# Reading a minibinder interface on gamma-glutamylcyclotransferase

An arginine stood out at this site on gamma-glutamylcyclotransferase, presenting a positive charge on a long, greasy stem beside a helical surface rich in tyrosines. Facing it was a 70-residue minibinder. All structures and binding effects described here came from computation, not from measurement.

Target sequence: MNQQIHHLFVYGSLLSGLQHPAYAYVSRHFTLVSPATTPGNIYDMGEYPGAVPGHPPALIHGELYKVNHADEFSFAIKQLDDYEGFLVEPGEVPLFRREPVDVNHNNAITTAWIYWYNRAVAGCTLIPNGDALTYWKQKG

Starting binder: LSKPLRKLLAEIEAVINEAERKIKASGGSEELIIDYIEDAGLIIFFKIARYLIKYEPGIASKYPQYFMPA

Computed backbone of the complex, before any changes:
Amino acid sequence: MNQQIHHLFVYGSLLSGLQHPAYAYVSRHFTLVSPATTPGNIYDMGEYPGAVPGHPPALIHGELYKVNHADEFSFAIKQLDDYEGFLVEPGEVPLFRREPVDVNHNNAITTAWIYWYNRAVAGCTLIPNGDALTYWKQKG
Amino acid sequence: LSKPLRKLLAEIEAVINEAERKIKASGGSEELIIDYIEDAGLIIFFKIARYLIKYEPGIASKYPQYFMPA
């Protein structure tokens, strides 16, 4: 892939509707493009959601963002990588891993970065309909 | 101090120093100064949250509104 990926797909605590403090950082450096979907499942990890890759018909519903300025991307994504537990010490297992994924939005496909949960999900509650926003608002 | 906590404090100091450098270069613009302080504050929040989730999960679980990745 010759072009840099400057899009981010979020599905959990970084969603605009959850009003999580981490979203404040996302909103400073990224602008919402649209709601979007990608194949996969989201699990309730107790204190936060975690998604794993999947196949249709399993869909994750989230939001597609684009960095405000291309020269901000490297710094901004590094801060998110640290927060998400992707940027770890040598020999450590990441909590989340960042990978490219194709997302569907408004009859288009855009390649975006996603944070996949990088540890076991066995025994965790599957979040219905790939919709962490509705689930988390009702949890409580 | 534990090694992870010492590393966290060093990281926070680095964020503050970079913000100070940007503020000194701002020419006294109130808008830029506020912007740099807010950005630094959110980055520091990220460092603390990551530290707590990784090294103090019992503490992190008491304050889920602050320390939820993904």

The binder's second helix ran from the target's Arg28, past Tyr25 and Tyr83, toward the acidic Asp82 and Glu92. Its C-terminal tail lay against the target loop containing Ser13. Each design below was made from the running best, initially the starting binder, and compared with it.

## The tail and the helix facing Tyr83

The first design combined P69N and A70P. The binder's Pro69 had packed against the target's Tyr48 and Phe96, while Ala70 had touched Tyr11 and Phe96 and hydrogen-bonded through its backbone to Gly12, Ser13 and Glu84. Together, the mutations were predicted to leave binding essentially as it was, and neither was kept. Asn69 preserved the old contacts. Pro70, which has no amide hydrogen, retained only the bond to Gly12 but added packing on Leu14 and Glu84, perhaps an even trade.

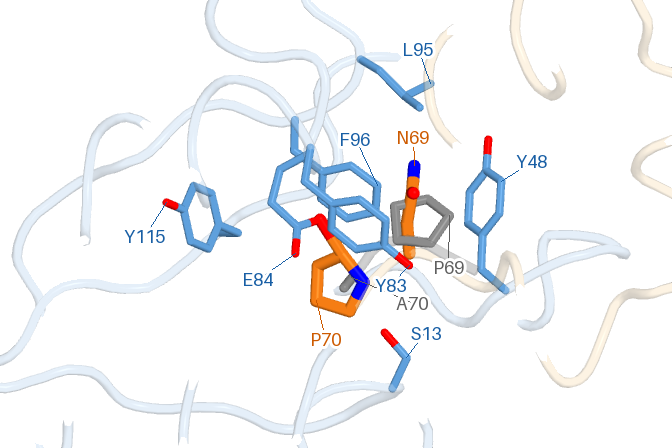
P69N and A70P near the target's Ser13, Tyr48, Glu84 and Phe96, with old side chains in gray, new ones in orange and target residues in blue. Only one of the repeated predictions is pictured each time, with dashes for its possible hydrogen bonds; the text goes by what most predictions agree on, which may be fewer bonds.

R50E reversed the charge of a binder arginine that had hydrogen-bonded to the backbone of the target's Asp82 and rested against Asp82, Tyr83 and Gly85. Introduced into the running best, it produced a large loss in predicted binding. The complex could no longer be modelled with confidence, so its contacts could not be read. Repulsion between the new carboxylate and Asp82 was a plausible cause.

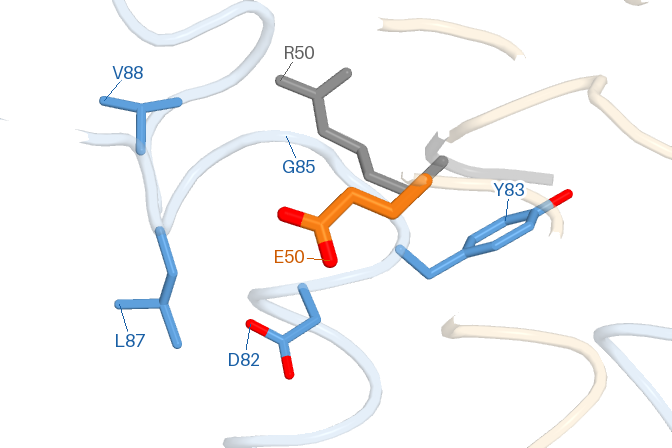
R50E beside the target's Asp82, Tyr83 and Gly85.

F46Q replaced a binder ring nestled among the target's Ala22, Tyr25, Gln79, Leu80 and Tyr83. With it in place, predicted binding was about the same as for the running best. Glutamine packed on only Gln79 and Tyr83, but it hydrogen-bonded to the backbone of Gln79, and the binder's Lys47 also bonded to that residue. The polar contacts may have offset the lost packing.

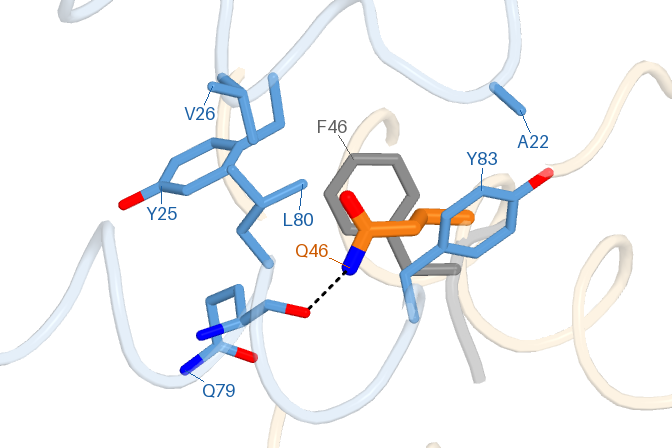
F46Q among the target's Ala22, Tyr25, Gln79, Leu80 and Tyr83.

A49L enlarged a small binder side chain lying against the target's Tyr83. The mutation was predicted to weaken binding. Leucine still packed on Tyr83 alone, while in the tail Gln65 gained a backbone hydrogen bond to the target's His20 and Met68 lost contact with Glu47. These small shifts did not clearly explain the loss.

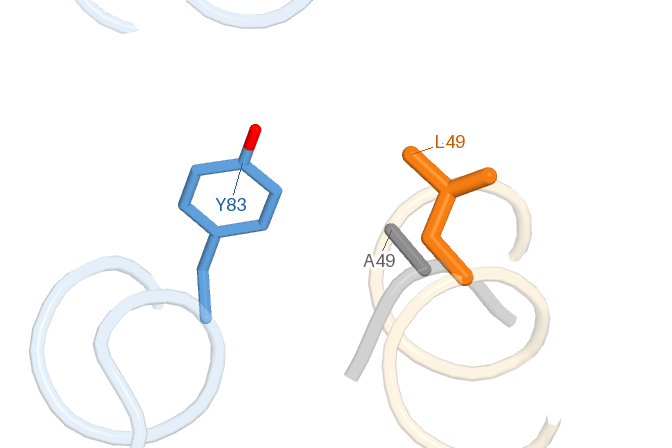
A49L against the target's Tyr83.

## Around Arg28

D39M removed a binder aspartate that had formed a salt bridge with the target's Arg28 and a hydrogen bond with His29. Introduced into the running best, it lowered predicted binding. Methionine packed on Tyr25, Arg28 and His29 but replaced neither polar interaction, and the binder's Ile43 lost its packing on Tyr25 and Gln79. Nonpolar contact was apparently a poor substitute for a carboxylate here.

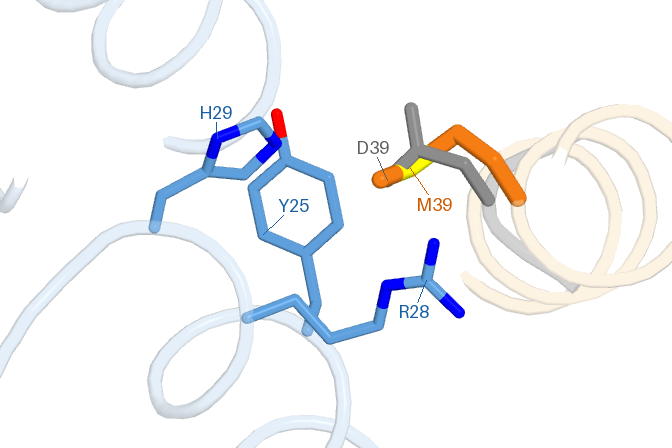
D39M beside the target's Tyr25, Arg28 and His29.

D35Q neutralized another binder aspartate, which had engaged the target's Arg28 through both a salt bridge and a backbone hydrogen bond. With glutamine in place, modelled binding was weaker than for the running best. The backbone bond survived and the salt bridge did not, suggesting that the charge itself contributed.

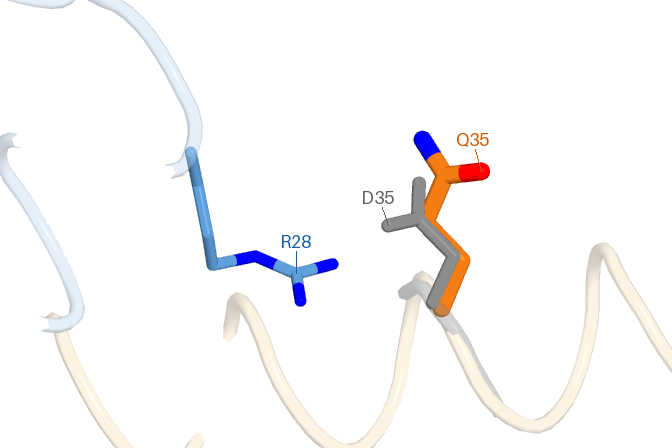
D35Q next to the target's Arg28.

The next design paired L42F with K54R. The binder's Leu42 had packed on the target's Ala24, Tyr25 and Arg28, and Lys54 had formed a salt bridge with Glu92. The pair was predicted to weaken binding. Both new residues kept the same partners, although the binder's Met68 lost its packing on Glu47 and Tyr48. The larger side chains may have shifted the binder, but neither could be blamed individually.

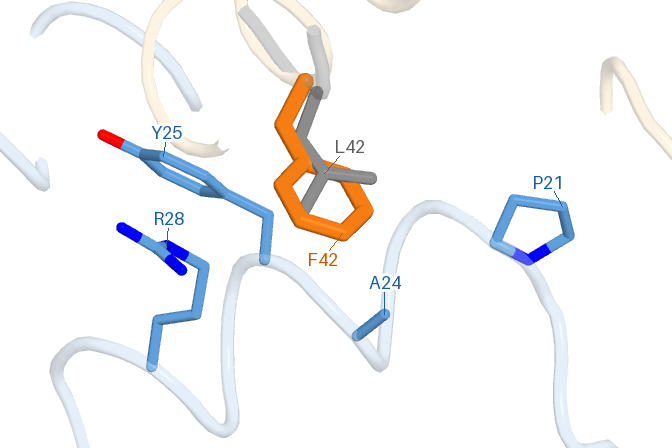
L42F against the target's Pro21, Ala24, Tyr25 and Arg28.

D39E lengthened by one methylene the binder acid that had contacted the target's Arg28 and His29. Introduced into the running best, it produced a gain in predicted binding and was carried forward. Glutamate kept the salt bridge to Arg28 and the hydrogen bond to His29, and it also packed on and hydrogen-bonded to Tyr25. The extra reach probably let one carboxylate serve all three target residues.

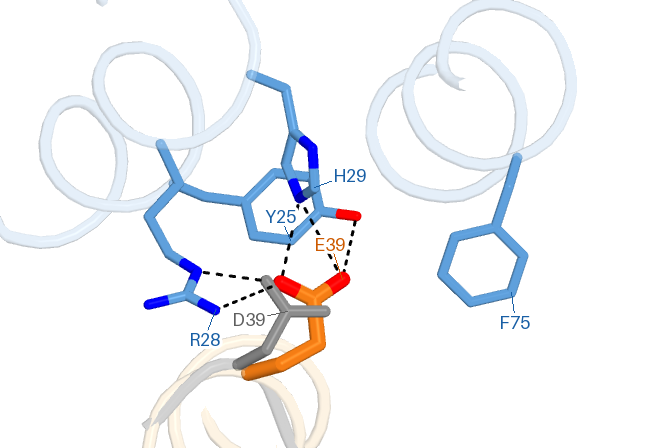
D39E among the target's Tyr25, Arg28, His29 and Phe75.

E39V then put a short, branched hydrocarbon in place of that glutamate and its links to Tyr25, Arg28 and His29. With valine there, predicted binding was far weaker than for the running best. It only grazed Arg28 and His29, and the binder's Asp35 lost its backbone bond to Arg28. Taken with the methionine and aspartate versions, this suggested that position 39 benefited from both charge and length.

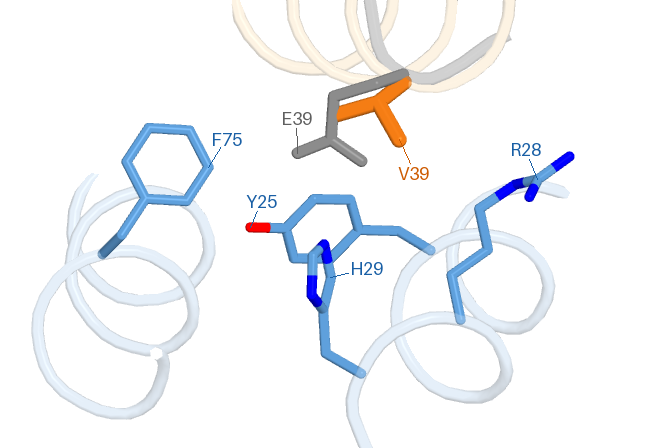
E39V facing the target's Tyr25, Arg28, His29 and Phe75.

E38I altered the remaining binder acid that formed a salt bridge with the target's Arg28. It was predicted to leave binding roughly unchanged and was set aside. Isoleucine packed against the arginine instead. With the binder's Asp35 and Glu39 already pairing with that charge, nonpolar contact may have been worth as much as another salt bridge.

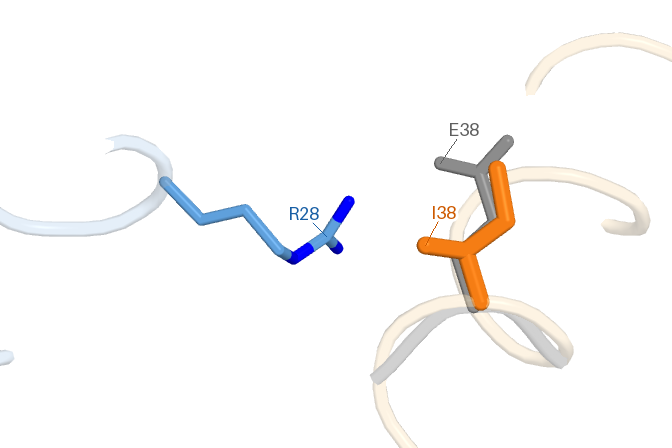
E38I alongside the target's Arg28.

## The surface from Asp82 to Phe96

P69F returned to the binder's tail, where proline lay against the target's Tyr48, Glu84 and Phe96 in the running best. The mutation produced no net change in predicted binding. Phenylalanine kept those neighbors, reached Tyr83 and Leu95 as well, and bonded through its backbone to Ser13. Touching more of the target did not by itself make a better design, possibly because the tail gave up proline's rigidity.

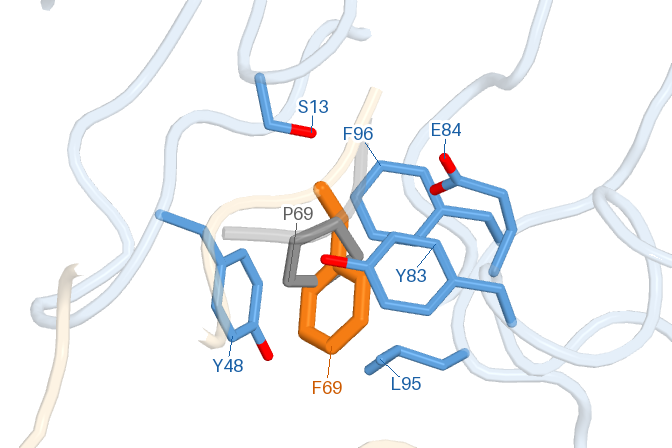
P69F near the target's Ser13, Tyr48, Tyr83, Glu84, Leu95 and Phe96.

R50N shortened and neutralized the binder arginine, which at this stage packed on the target's Tyr83 and Gly85. With asparagine in place, modelled binding was weaker than for the running best. It hydrogen-bonded to the backbone of Asp82 but lost the packing. The loss was milder than with glutamate, consistent with an acidic patch that favored a long, positive side chain and rejected a negative one.

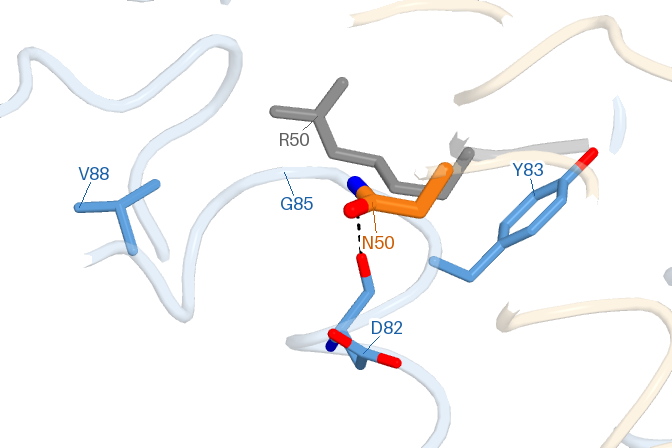
R50N beside the target's Asp82, Tyr83 and Gly85.

I53R changed a binder residue that had no consistent contact with the target. It was predicted to strengthen binding, and this design became the running best. The new arginine hydrogen-bonded to the backbone of the target's Tyr83, while the binder's Arg50 left Gly85 and formed a salt bridge with Asp82. Arginine's reach had probably brought an idle position into play, and its charge suited the acidic surroundings.

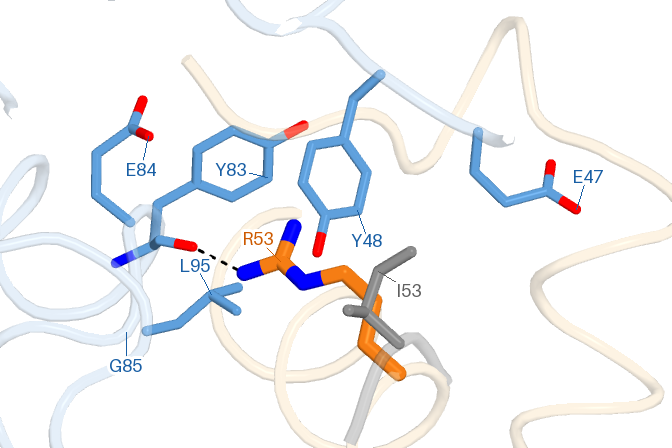
I53R near the target's Glu47, Tyr48, Tyr83, Glu84 and Gly85.

## The binder's contacts from Arg28 to His20 and Tyr83

E38I appeared again, now with F46L. The binder's Glu38 had paired with the target's Arg28, and Phe46 had packed among Ala22, Tyr25, Gln79, Leu80 and Tyr83. Introduced into the running best, the two mutations raised predicted binding, and both were kept. Ile38 packed on Arg28, Leu46 retained Ala22, Tyr25 and Tyr83, and the binder's Arg50 regained its packing on Tyr83. A smaller hydrophobic residue at position 46 may have let the helix settle better. However, F46L was never tested alone, and E38I had been neutral only in an earlier background, so the credit belonged to the pair.

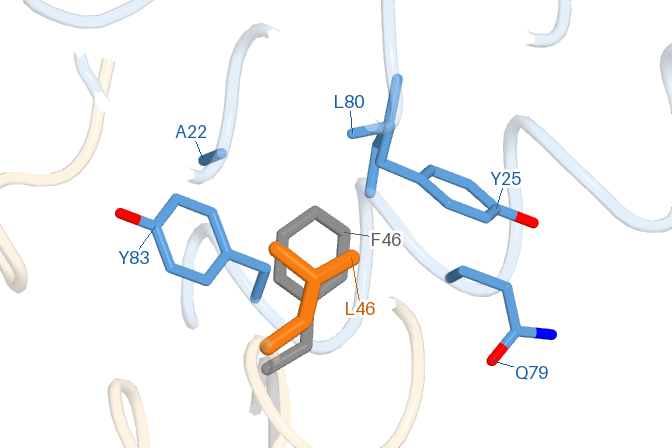
F46L among the target's Ala22, Tyr25, Gln79, Leu80 and Tyr83.

Q65E added a charge to the binder's tail, where glutamine had only brushed the target's His20 and Pro21. With it in place, predicted binding was about the same as for the running best. Glutamate stayed equally peripheral, probably too loosely engaged for its charge to matter.

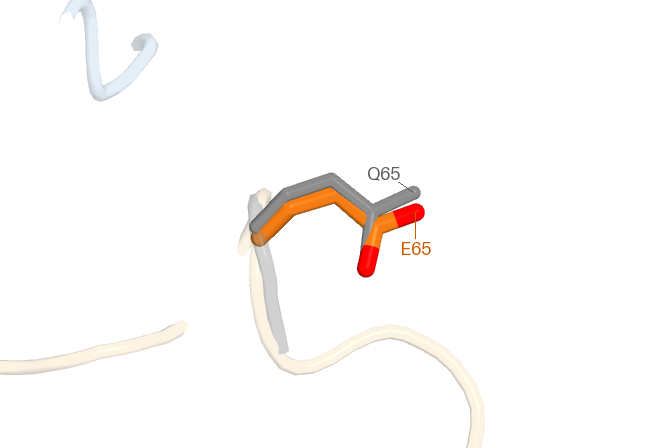
Q65E in the binder, with no target residue close enough to be drawn.

A49E revisited the binder alanine resting on the target's Tyr83. It was predicted to leave binding much as it was. Glutamate kept that packing and hydrogen-bonded to His20 and Tyr83, but the binder's Arg50 lost contact with Tyr83 and Ala70 with Tyr11. Those losses, along with the cost of stripping water from a carboxylate, may have cancelled the new bonds.

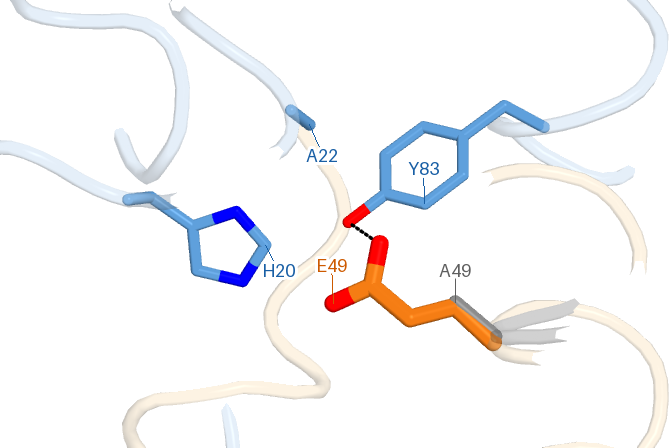
A49E near the target's His20, Ala22 and Tyr83.

A49I placed a branched hydrophobic residue at the same contact with Tyr83. Introduced into the running best, it produced no net change in predicted binding. Like leucine, isoleucine found no partner beyond Tyr83. Why leucine had fared worse was unclear, since both side-chain shape and background differed, but no larger residue tried here improved on alanine.

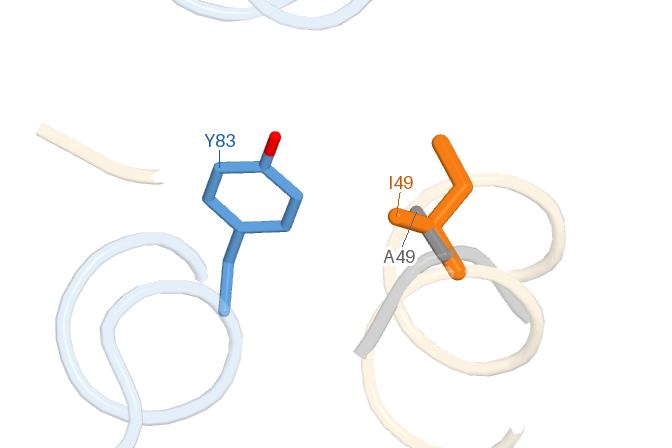
A49I against the target's Tyr83.

## What the target wants from a binder

The best design overall carried E38I, D39E, F46L and I53R. Its interface was modelled with confidence, and its predicted binding was far stronger than that of the starting binder.

Final binder: LSKPLRKLLAEIEAVINEAERKIKASGGSEELIIDYIIEAGLIIFLKIARYLRKYEPGIASKYPQYFMPA

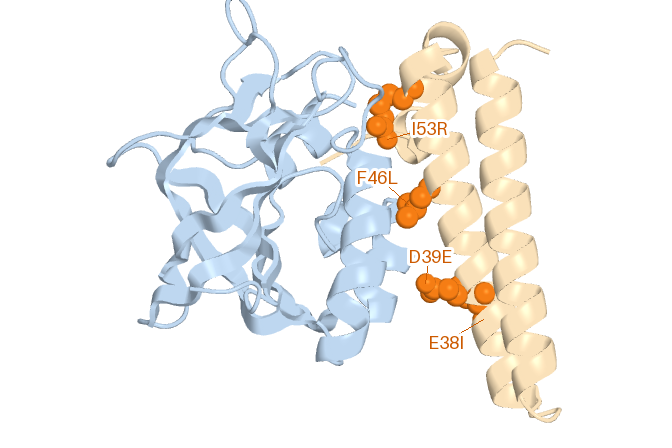
The whole final complex, with the target in pale blue, the binder in pale orange and the side chains that differ from the start as orange spheres.

The predictions favored a helix with acids at one end of its binding face, hydrophobic residues in the middle and bases at the other end. The target's Arg28 was best served by Asp35 and by Glu39, which also reached Tyr25 and His29, while position 38 could be nonpolar. In the middle, the binder's Leu42, Ile43 and Leu46 covered the surface around Tyr25. Position 46 needed no aromatic ring, and alanine sufficed at 49. Near the target's Asp82 and Tyr83, arginines were favored at both 50 and 53. The tail's Met68 and backbone hydrogen bonds anchored it near Ser13 in the models, and changes tried at 65, 69 and 70 brought no gain.

Above all, the predictions argued against an acid at binder position 50 and a short hydrophobic residue at 39. They also disfavored Gln35, Met39, Leu49, Asn50, and Phe42 combined with Arg54. Matching charge and reach to the target mattered more than adding bulk.